The CdiI immunity protein domain-containing protein from Burkholderiaceae poses a problem of mixed chemistry. Its largely helical binding site sets aromatic rings among acidic side chains, so a binder has to cover greasy surface without stranding charges away from water.

The target sequence is: MLPDRYPRMYEIFGAYLNQDYDLWGTTIPQIVCCYKEDSPREYHRELIDEIDQFMSEHPTDLDSAFEIEYDTGFSPTLWGYTTASFFEELKRLLRD

The binder is a 119-residue nanobody, starting as: EVQLVESGGGVVQPGGSLRLSCAASGFKIRFANMSWVRQAPGKGPEWVSSIEYEDGKTLYADSVKGRFTISRDNSKNTLYLQMNSLRPEDTALYYCAKENPFRGRILKSSQGTLVTVSS

Predicted starting complex, target first:
């Protein structure tokens, strides 16, 4: 149910932010740059909107909601982020 | 790392059935477009079937429509191909693939399992 509501999040986590992240780079900005090069430009704004919606639906459980749905061995905390700061960094990178 | 491990190949008589499995790790299959591809001896790869991540829509090559069924079990992170009414022409190495959603290219594939249809 929830995965079908966030197709842009599925795309970035399914193909880029997963255990094969190093196909794209060794830093979050590098990986996201590859996502942006491959994806339609209008999808970047849609992804920002999905991130905002996901965060608004999980005001007190953001960490656990993210872990359950999207963390497949790609852990933002190992990269020095909280879940919230990771999402803010993604949105910043997507805005150009 | 992302891994795809297939099983279920073997030898079967014409008209028989086989079910192939593809166990995934390192990503959730519900987030990816997944496909089965086959390669017959001496031929290039041939797309067989796909399942789309967003709505689970299934697609089939004309040569297998009505005989093959792609499916997934998201709780087991496993992709399946049910092959019925097998023909000698279905003899091939079958492998599963994870595809990029934006470019029609394979990001990872399994090593393949041999299906031989002969009497």
């Amino acid at each position: 149910m929830l995965p079908d509501r966030y197709p842009r999040m599925y795309e970035i986590f399914g193909a880029y932010l997963n255990q094969d992240y190093d196909l794209w780079g060794t830093t979050i900005p590098q990986i996201v740059c590859c996502y942006k090069e491959d994806s339609p430009r209008e999808y970047h704004r849609e992804l920002i909107d999905e991130i905002d919606q996901f965060m608004s639906e999980h005001p007190t459980d953001l960490d656990s909601a993210f872990e359950i749905e999207y963390d497949t061995g790609f852990s933002p905390t190992l990269w020095g982020y909280t879940t919230a700061s990771f999402f803010e960094e993604l949105k910043r990178l997507l805005r150009d | 790392e992302v891994q795809l491990v297939e099983s279920g190949g073997g030898v079967v008589q014409p008209g028989g059935s086989l079910r192939l499995s593809c166990a995934a790790s390192g990503f959730k299959i519900r987030f990816a477009n997944m496909s089965w591809v086959r390669q017959a001896p001496g031929k290039g790869p041939e797309w067989v079937s796909s399942i789309e991540y967003e709505d689970g829509k299934t697609l089939y090559a004309d040569s297998v429509k009505g005989r093959f069924t792609i499916s997934r079990d998201n709780s087991k992170n496993t992709l399946y191909l049910q092959m019925n009414s097998l023909r000698p022409e279905d003899t091939a190495l079958y492998y599963c693939a994870k595809e990029n959603p934006f470019r029609g290219r394979i990001l990872k594939s399994s090593q393949g399992t041999l299906v031989t249809v002969s009497s």

Structures and binding changes alike come from a computational model of the interface, not from measurement. Each mutant in this ranked series is made from, and compared with, the best design so far, called the incumbent. Numbering runs sequentially along each chain rather than following an antibody scheme.

## Phe31Asp

Problem: Binder Phe31 rests against target Tyr10, Phe13, Gly14 and Tyr70. Would Phe31Asp be worth keeping?

Solution: No, predicted binding declines sharply, and the mutant cannot be placed reliably. A carboxylate probably pays dearly for shedding water in this aromatic patch.

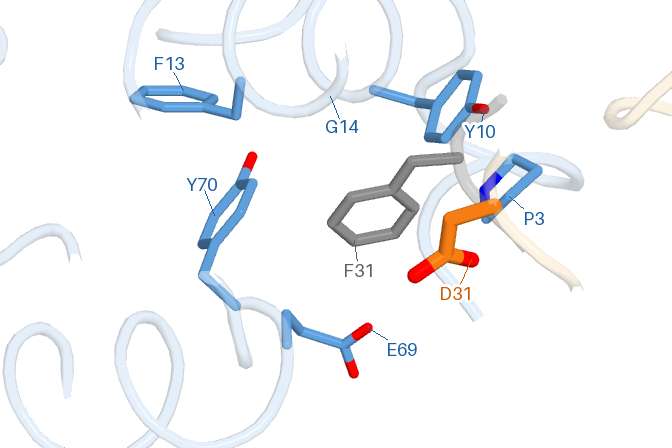
Phe31Asp beside target Tyr10, Phe13 and Tyr70, with the old side chain gray, the new one orange and target residues blue. Throughout, dashed lines are the polar contacts of just the one model drawn; some don't hold up in repeat predictions, and the text doesn't count them.

## Tyr53Leu and Glu54Met

Problem: Binder Tyr53 touches target Pro7, Tyr10 and Glu11, hydrogen-bonding to the last, while binder Glu54 touches Pro7. Do Tyr53Leu and Glu54Met together affect binding?

Solution: They seem to: predicted binding improves, and this mutant becomes the incumbent. Leu53 touches only target Glu11, Met54 keeps the Pro7 contact, and binder Phe31 gains target Thr72. A nonpolar neighbor may suit the proline better, though this comparison cannot divide the credit.

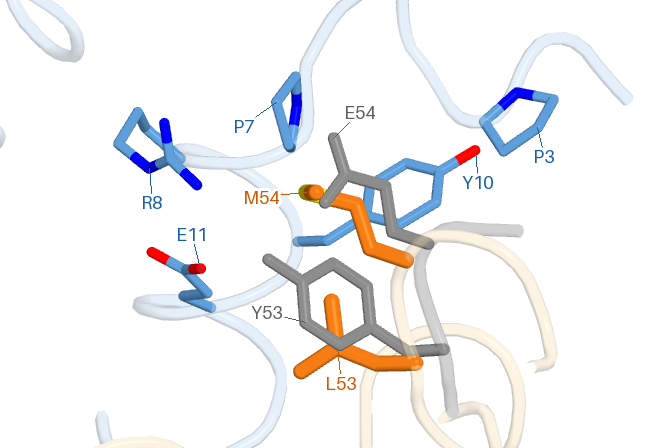
Tyr53Leu and Glu54Met near target Pro7, Tyr10 and Glu11.

## Phe31Leu

Problem: Binder Phe31 now contacts target Tyr10, Phe13, Gly14, Tyr70 and Thr72. Would binding suffer with Phe31Leu?

Solution: No, it is predicted to improve, and Leu31 is carried forward. Leucine keeps all those partners except Thr72, while binder Lys28 gains contact with target Glu69 and binder Arg30 hydrogen-bonds to target Tyr10. A smaller hydrophobic group may let the loop settle closer.

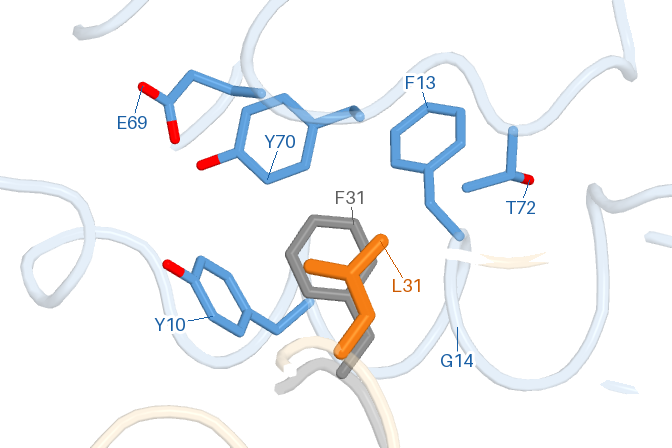
Phe31Leu among target Tyr10, Phe13, Gly14 and Tyr70.

## Met54Glu

Problem: In this incumbent, binder Met54 lies against target Asp4, Pro7 and Tyr10. Is the effect of Met54Glu on affinity positive, negative or null?

Solution: Strongly negative in the model, with no dependable bound arrangement. Glutamate probably loses nonpolar contact and repels target Asp4, which suggests that Met54 contributes to the earlier paired gain.

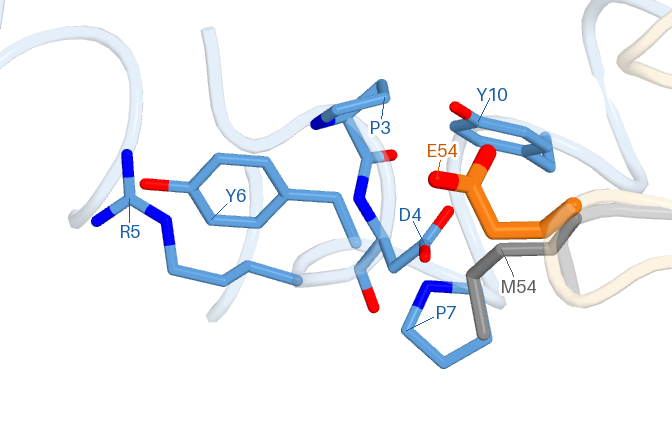
Met54Glu laid onto the earlier design's pose, near target Asp4, Pro7 and Tyr10.

## Phe102Gln

Problem: Binder Phe102 nestles among target Glu11, Tyr16, Tyr35, Asp38, Ser39, Pro40 and Tyr43. Should Phe102Gln go into affinity maturation?

Solution: No; it severely undermines predicted binding and leaves the binder's placement uncertain. A polar amide is likely a poor substitute for a ring in this tyrosine-lined pocket.

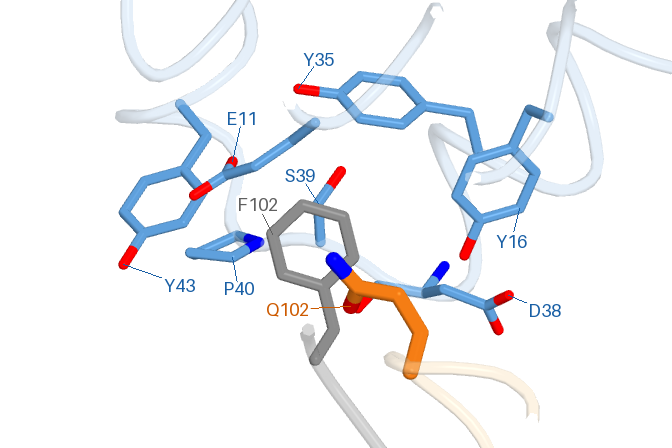
Phe102Gln among target Tyr16, Tyr35 and Tyr43.

## Lys108Asn

Problem: Binder Lys108 forms a salt bridge with target Asp20. What would you expect from Lys108Asn?

Solution: Expect much weaker binding. Asn108 still hydrogen-bonds to Asp20, but a neutral partner apparently cannot replace the positive charge.

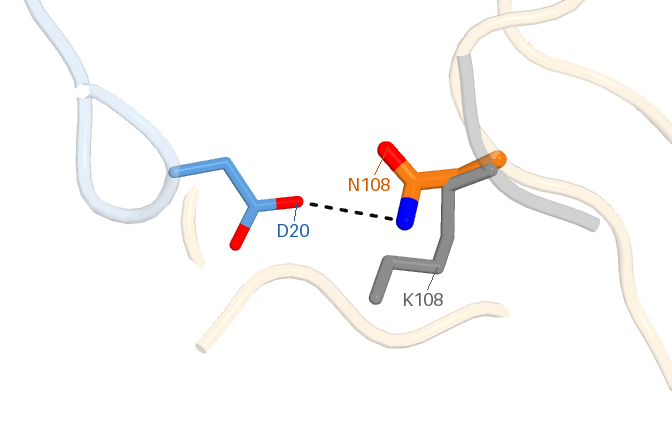
Lys108Asn beside target Asp20.

## Arg105Asp

Problem: Binder Arg105 makes no lasting contact with the target. Would Arg105Asp be worth adopting?

Solution: Yes, computed binding improves, and Asp105 joins the incumbent. It has no lasting contact either, but binder Lys28 now reaches target Tyr70 and binder Arg103 reaches target Trp24. The effect may be indirect, since contacts at position 105 do not explain it.

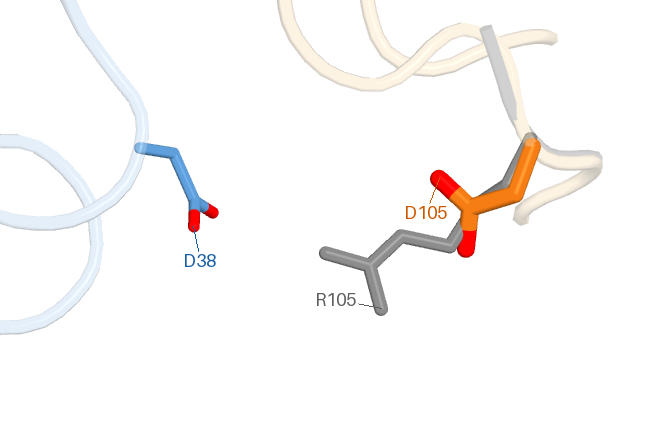
Arg105Asp with target Asp38.

## Lys98Arg

Problem: Binder Lys98 hydrogen-bonds to the backbone of target Gly14. Does Lys98Arg change how the binder binds?

Solution: It seems to: modelled binding weakens drastically, and no convincing complex emerges. The charge is unchanged, so arginine's broader tip probably fits badly.

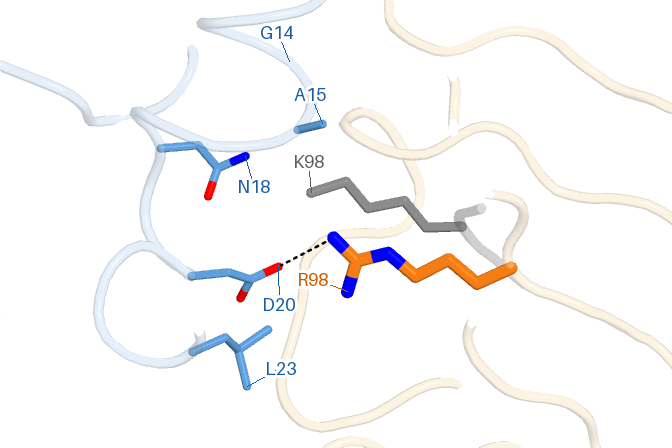
Lys98Arg near target Gly14, Asn18 and Asp20.

## Gly26Lys and Phe102His

Problem: Binder Gly26 shares a backbone hydrogen bond with target Gln19, and binder Phe102 fills the tyrosine-lined pocket. Would binding suffer with Gly26Lys and Phe102His?

Solution: Yes, predicted binding suffers greatly. Lys26 touches Gln19 without that bond, His102 loses target Tyr16 and Pro40, and binder Leu31 loses target Phe13 and Gly14. Either mutation could be responsible.

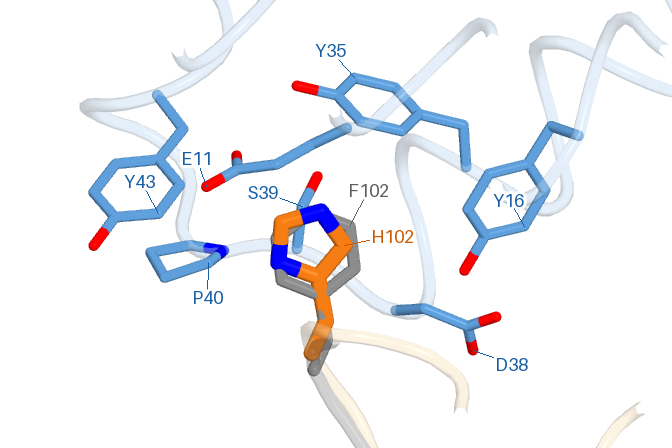
Phe102His among target Tyr16, Tyr35, Pro40 and Tyr43.

## Gly26Asn and Phe102Lys

Problem: Gly26Asn and Phe102Lys alter the same two binder residues, one bonded to target Gln19 and one in the pocket. Is their effect positive, negative or null?

Solution: Heavily negative, by prediction. The binder docks differently, with Asn26 making no persistent contact and Lys102 meeting target Trp24 and Cys34. The pocket may reject a charged group, but the two effects cannot be separated.

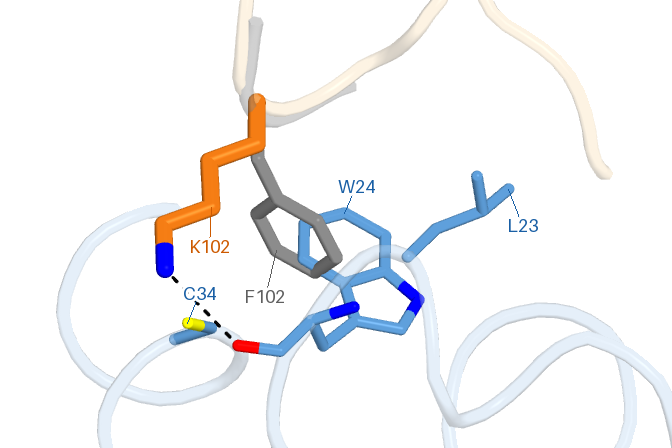
Phe102Lys near target Trp24 and Cys34, with the old binder laid onto the new pose.

## Leu107Trp

Problem: Binder Leu107 sits against target Ala15 and Trp24. Does Leu107Trp belong in a maturation round?

Solution: No; computed binding falls steeply. Trp107 holds neither contact, and target Trp24 touches binder Ile106 while losing binder Arg103. The indole is probably too bulky for leucine's place.

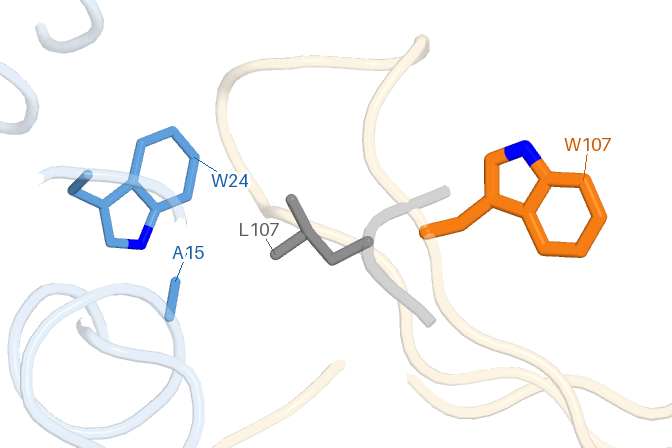
Leu107Trp with target Ala15 and Trp24.

## Met54Leu

Problem: Binder Met54 now spans target Asp4, Tyr6, Pro7 and Tyr10. What should we expect from Met54Leu?

Solution: Expect roughly unchanged binding, so the incumbent keeps methionine. Leucine retains only target Pro7 and Tyr10, suggesting that nonpolar cover of those two is enough.

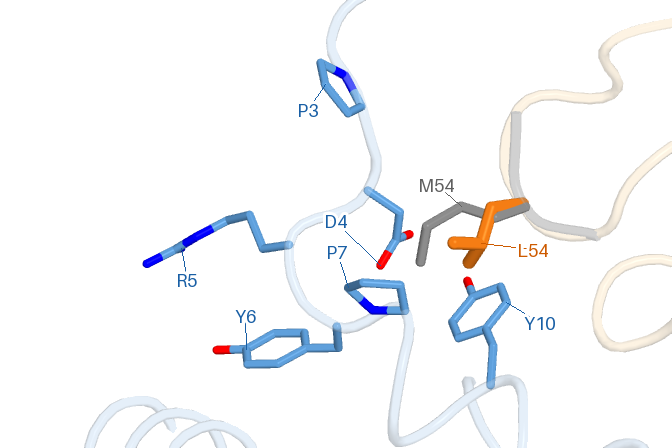
Met54Leu near target Asp4, Tyr6, Pro7 and Tyr10.

## Leu107Tyr

Problem: Leu107Tyr replaces the binder leucine that touches target Ala15 and Trp24. Is it worth keeping?

Solution: No, predicted binding declines severely, with no trustworthy pose. As with tryptophan, a large, flat ring seems to be a poor match for this spot.

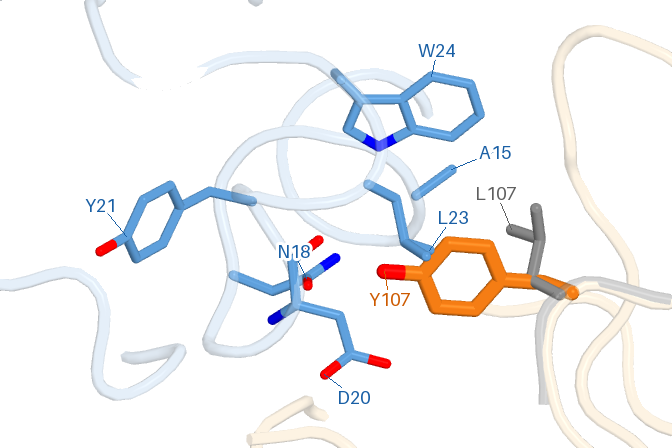
Leu107Tyr laid onto the earlier design's pose, near target Ala15 and Trp24.

## Leu31Tyr and Leu53Ile

Problem: Binder Leu31 contacts target Tyr10, Phe13, Gly14 and Tyr70, while binder Leu53 now touches Tyr10. Do Leu31Tyr and Leu53Ile affect binding?

Solution: They appear to: modelled binding weakens. Tyr31 gains hydrogen bonds to target Glu69 but loses Phe13 and Gly14, while Ile53 adds target Glu11. Binder Lys28 also packs less well. The new bonds may not repay the lost packing, though neither mutation is tested alone.

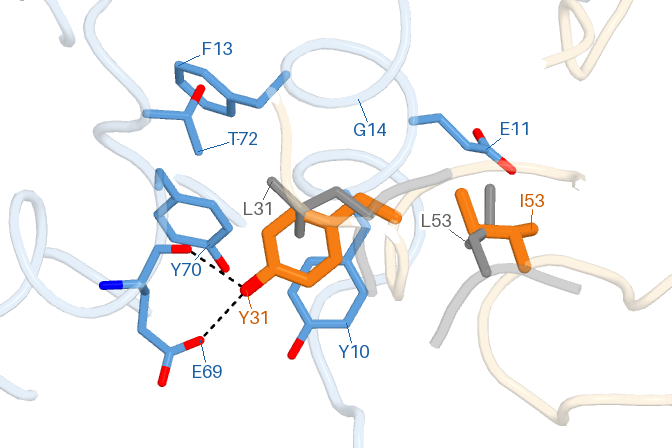
Leu31Tyr and Leu53Ile near target Tyr10, Glu11, Glu69 and Tyr70.

## Gly26Leu

Problem: Binder Gly26 pairs backbone to backbone with target Gln19. Would binding suffer with Gly26Leu?

Solution: Yes, the predicted loss is large. Leu26 only grazes target Gln19 and Thr72, and binder Glu1 and Val2 lose their backbone hydrogen bonds to target Gln19 and Asp20. A side chain here probably prevents a close approach or a backbone shape that glycine permits.

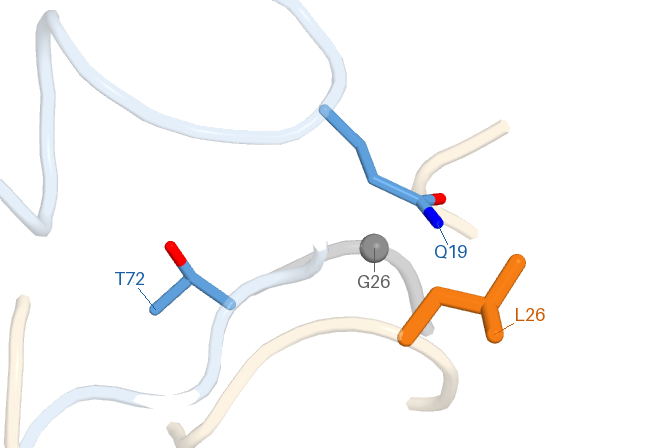
Gly26Leu near target Gln19 and Thr72.

## Gly26Ser and Met54Leu

Problem: Binder Gly26 bonds to target Gln19, and binder Met54 covers the patch around target Pro7. Is Gly26Ser with Met54Leu positive, negative or null for affinity?

Solution: Strongly negative, as computed. Ser26 keeps the backbone bond and adds a hydrogen bond to target Asp20, but binder Glu1 and Val2 lose theirs. Leu54 touches only target Pro7. Because Met54Leu alone is about neutral, serine is the likelier cause.

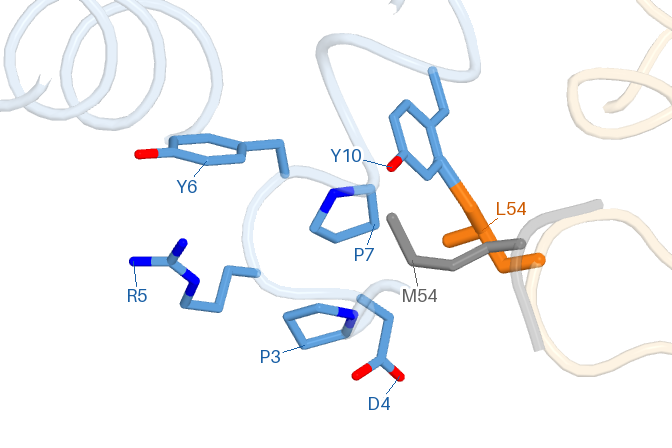
Met54Leu near target Pro7 and Tyr10.

## Phe27His and Phe102Leu

Problem: Binder Phe27 brushes target Gly14, Asn18 and Thr72, while binder Phe102 occupies the tyrosine-lined pocket. Should Phe27His and Phe102Leu go forward?

Solution: No; together they badly undermine predicted binding. His27 settles against target Gly14, but Leu102 loses target Glu11 and Pro40, and binder Gly26 loses its backbone bond. An underfilled pocket, a shifted loop or both could be to blame.

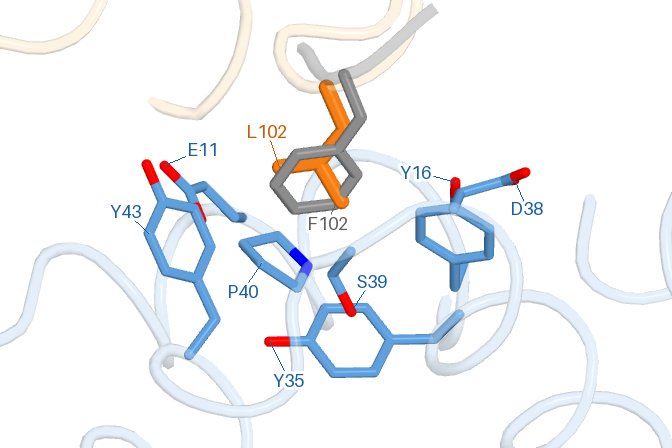
Phe102Leu among target Glu11, Tyr16, Tyr35 and Pro40.

## Lys98Tyr and Leu107Phe

Problem: Binder Lys98 bonds to target Gly14, and binder Leu107 meets target Ala15 and Trp24. What would you expect from Lys98Tyr with Leu107Phe?

Solution: Expect far weaker binding. Tyr98 loses the bond and merely skims target Asn18 and Asp20, while Phe107 finds no stable partner. Both rings may be too bulky, though their separate costs are unknown.

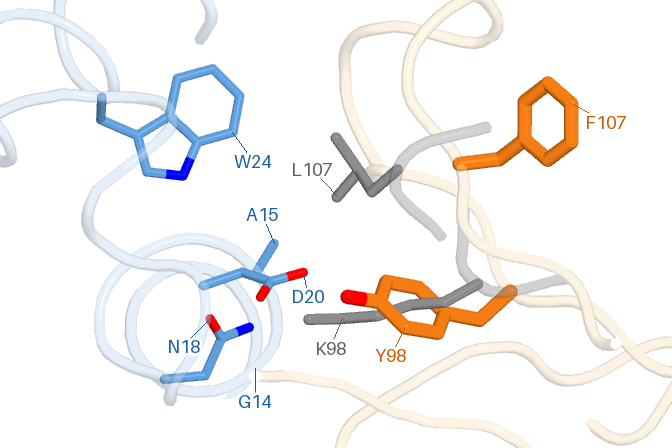
Leu107Phe and Lys98Tyr near target Gly14, Ala15 and Trp24.

## Gly26Leu and Arg103Gly

Problem: Binder Gly26 bonds to target Gln19, while binder Arg103 leans on target Trp24 and forms a salt bridge with Asp38. Are Gly26Leu and Arg103Gly worth adopting?

Solution: No, modelled binding drops sharply. Leu26 touches Gln19 without the backbone bond, and Gly103 loses both partners. Gly26Leu is already very costly alone, so the arginine's value remains unclear.

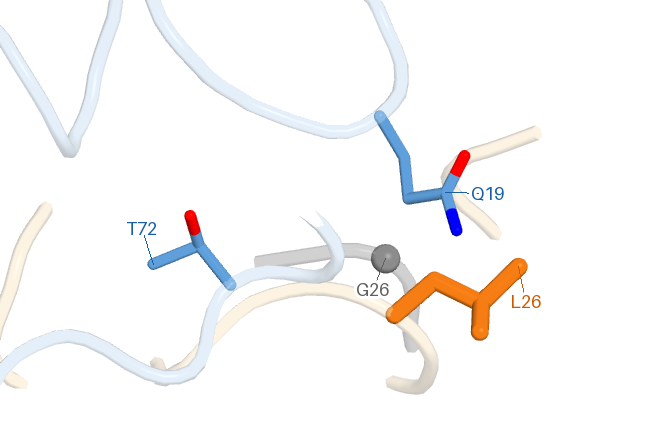
Gly26Leu beside target Gln19 and Thr72.

## What the predictions favor

The best design carries Phe31Leu, Tyr53Leu, Glu54Met and Arg105Asp. It is predicted to bind far better than the start, with a confidently modelled interface.

Its sequence is: EVQLVESGGGVVQPGGSLRLSCAASGFKIRLANMSWVRQAPGKGPEWVSSIELMDGKTLYADSVKGRFTISRDNSKNTLYLQMNSLRPEDTALYYCAKENPFRGDILKSSQGTLVTVSS

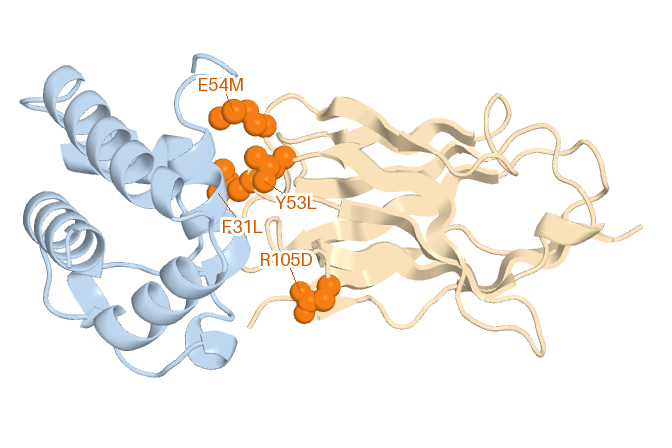
The final complex, with the target pale blue, the binder pale orange and side chains that differ from the start as orange spheres.

The predictions favor hydrophobic side chains sized to each patch. On the binder, that means leucine at 31 against target Tyr10, Phe13, Gly14 and Tyr70, methionine or leucine at 54 over target Pro7, phenylalanine at 102 in the tyrosine-lined pocket, and leucine at 107 against target Ala15 and Trp24.

Around these, they favor specific polar contacts: binder Lys98 to the backbone of target Gly14, binder Lys108 to target Asp20, and binder Gly26 to target Gln19, with the binder's N-terminus bonded alongside. Aspartate is preferred to arginine at binder position 105, for reasons that remain unclear.

The binder changes to avoid are acids at 31 or 54, a polar replacement at 102, aromatic rings at 107, extra bulk at 98, loss of charge at 108 and a side chain at 26. In these models, a new hydrogen bond is no assurance of better binding when it comes at the expense of the surrounding fit.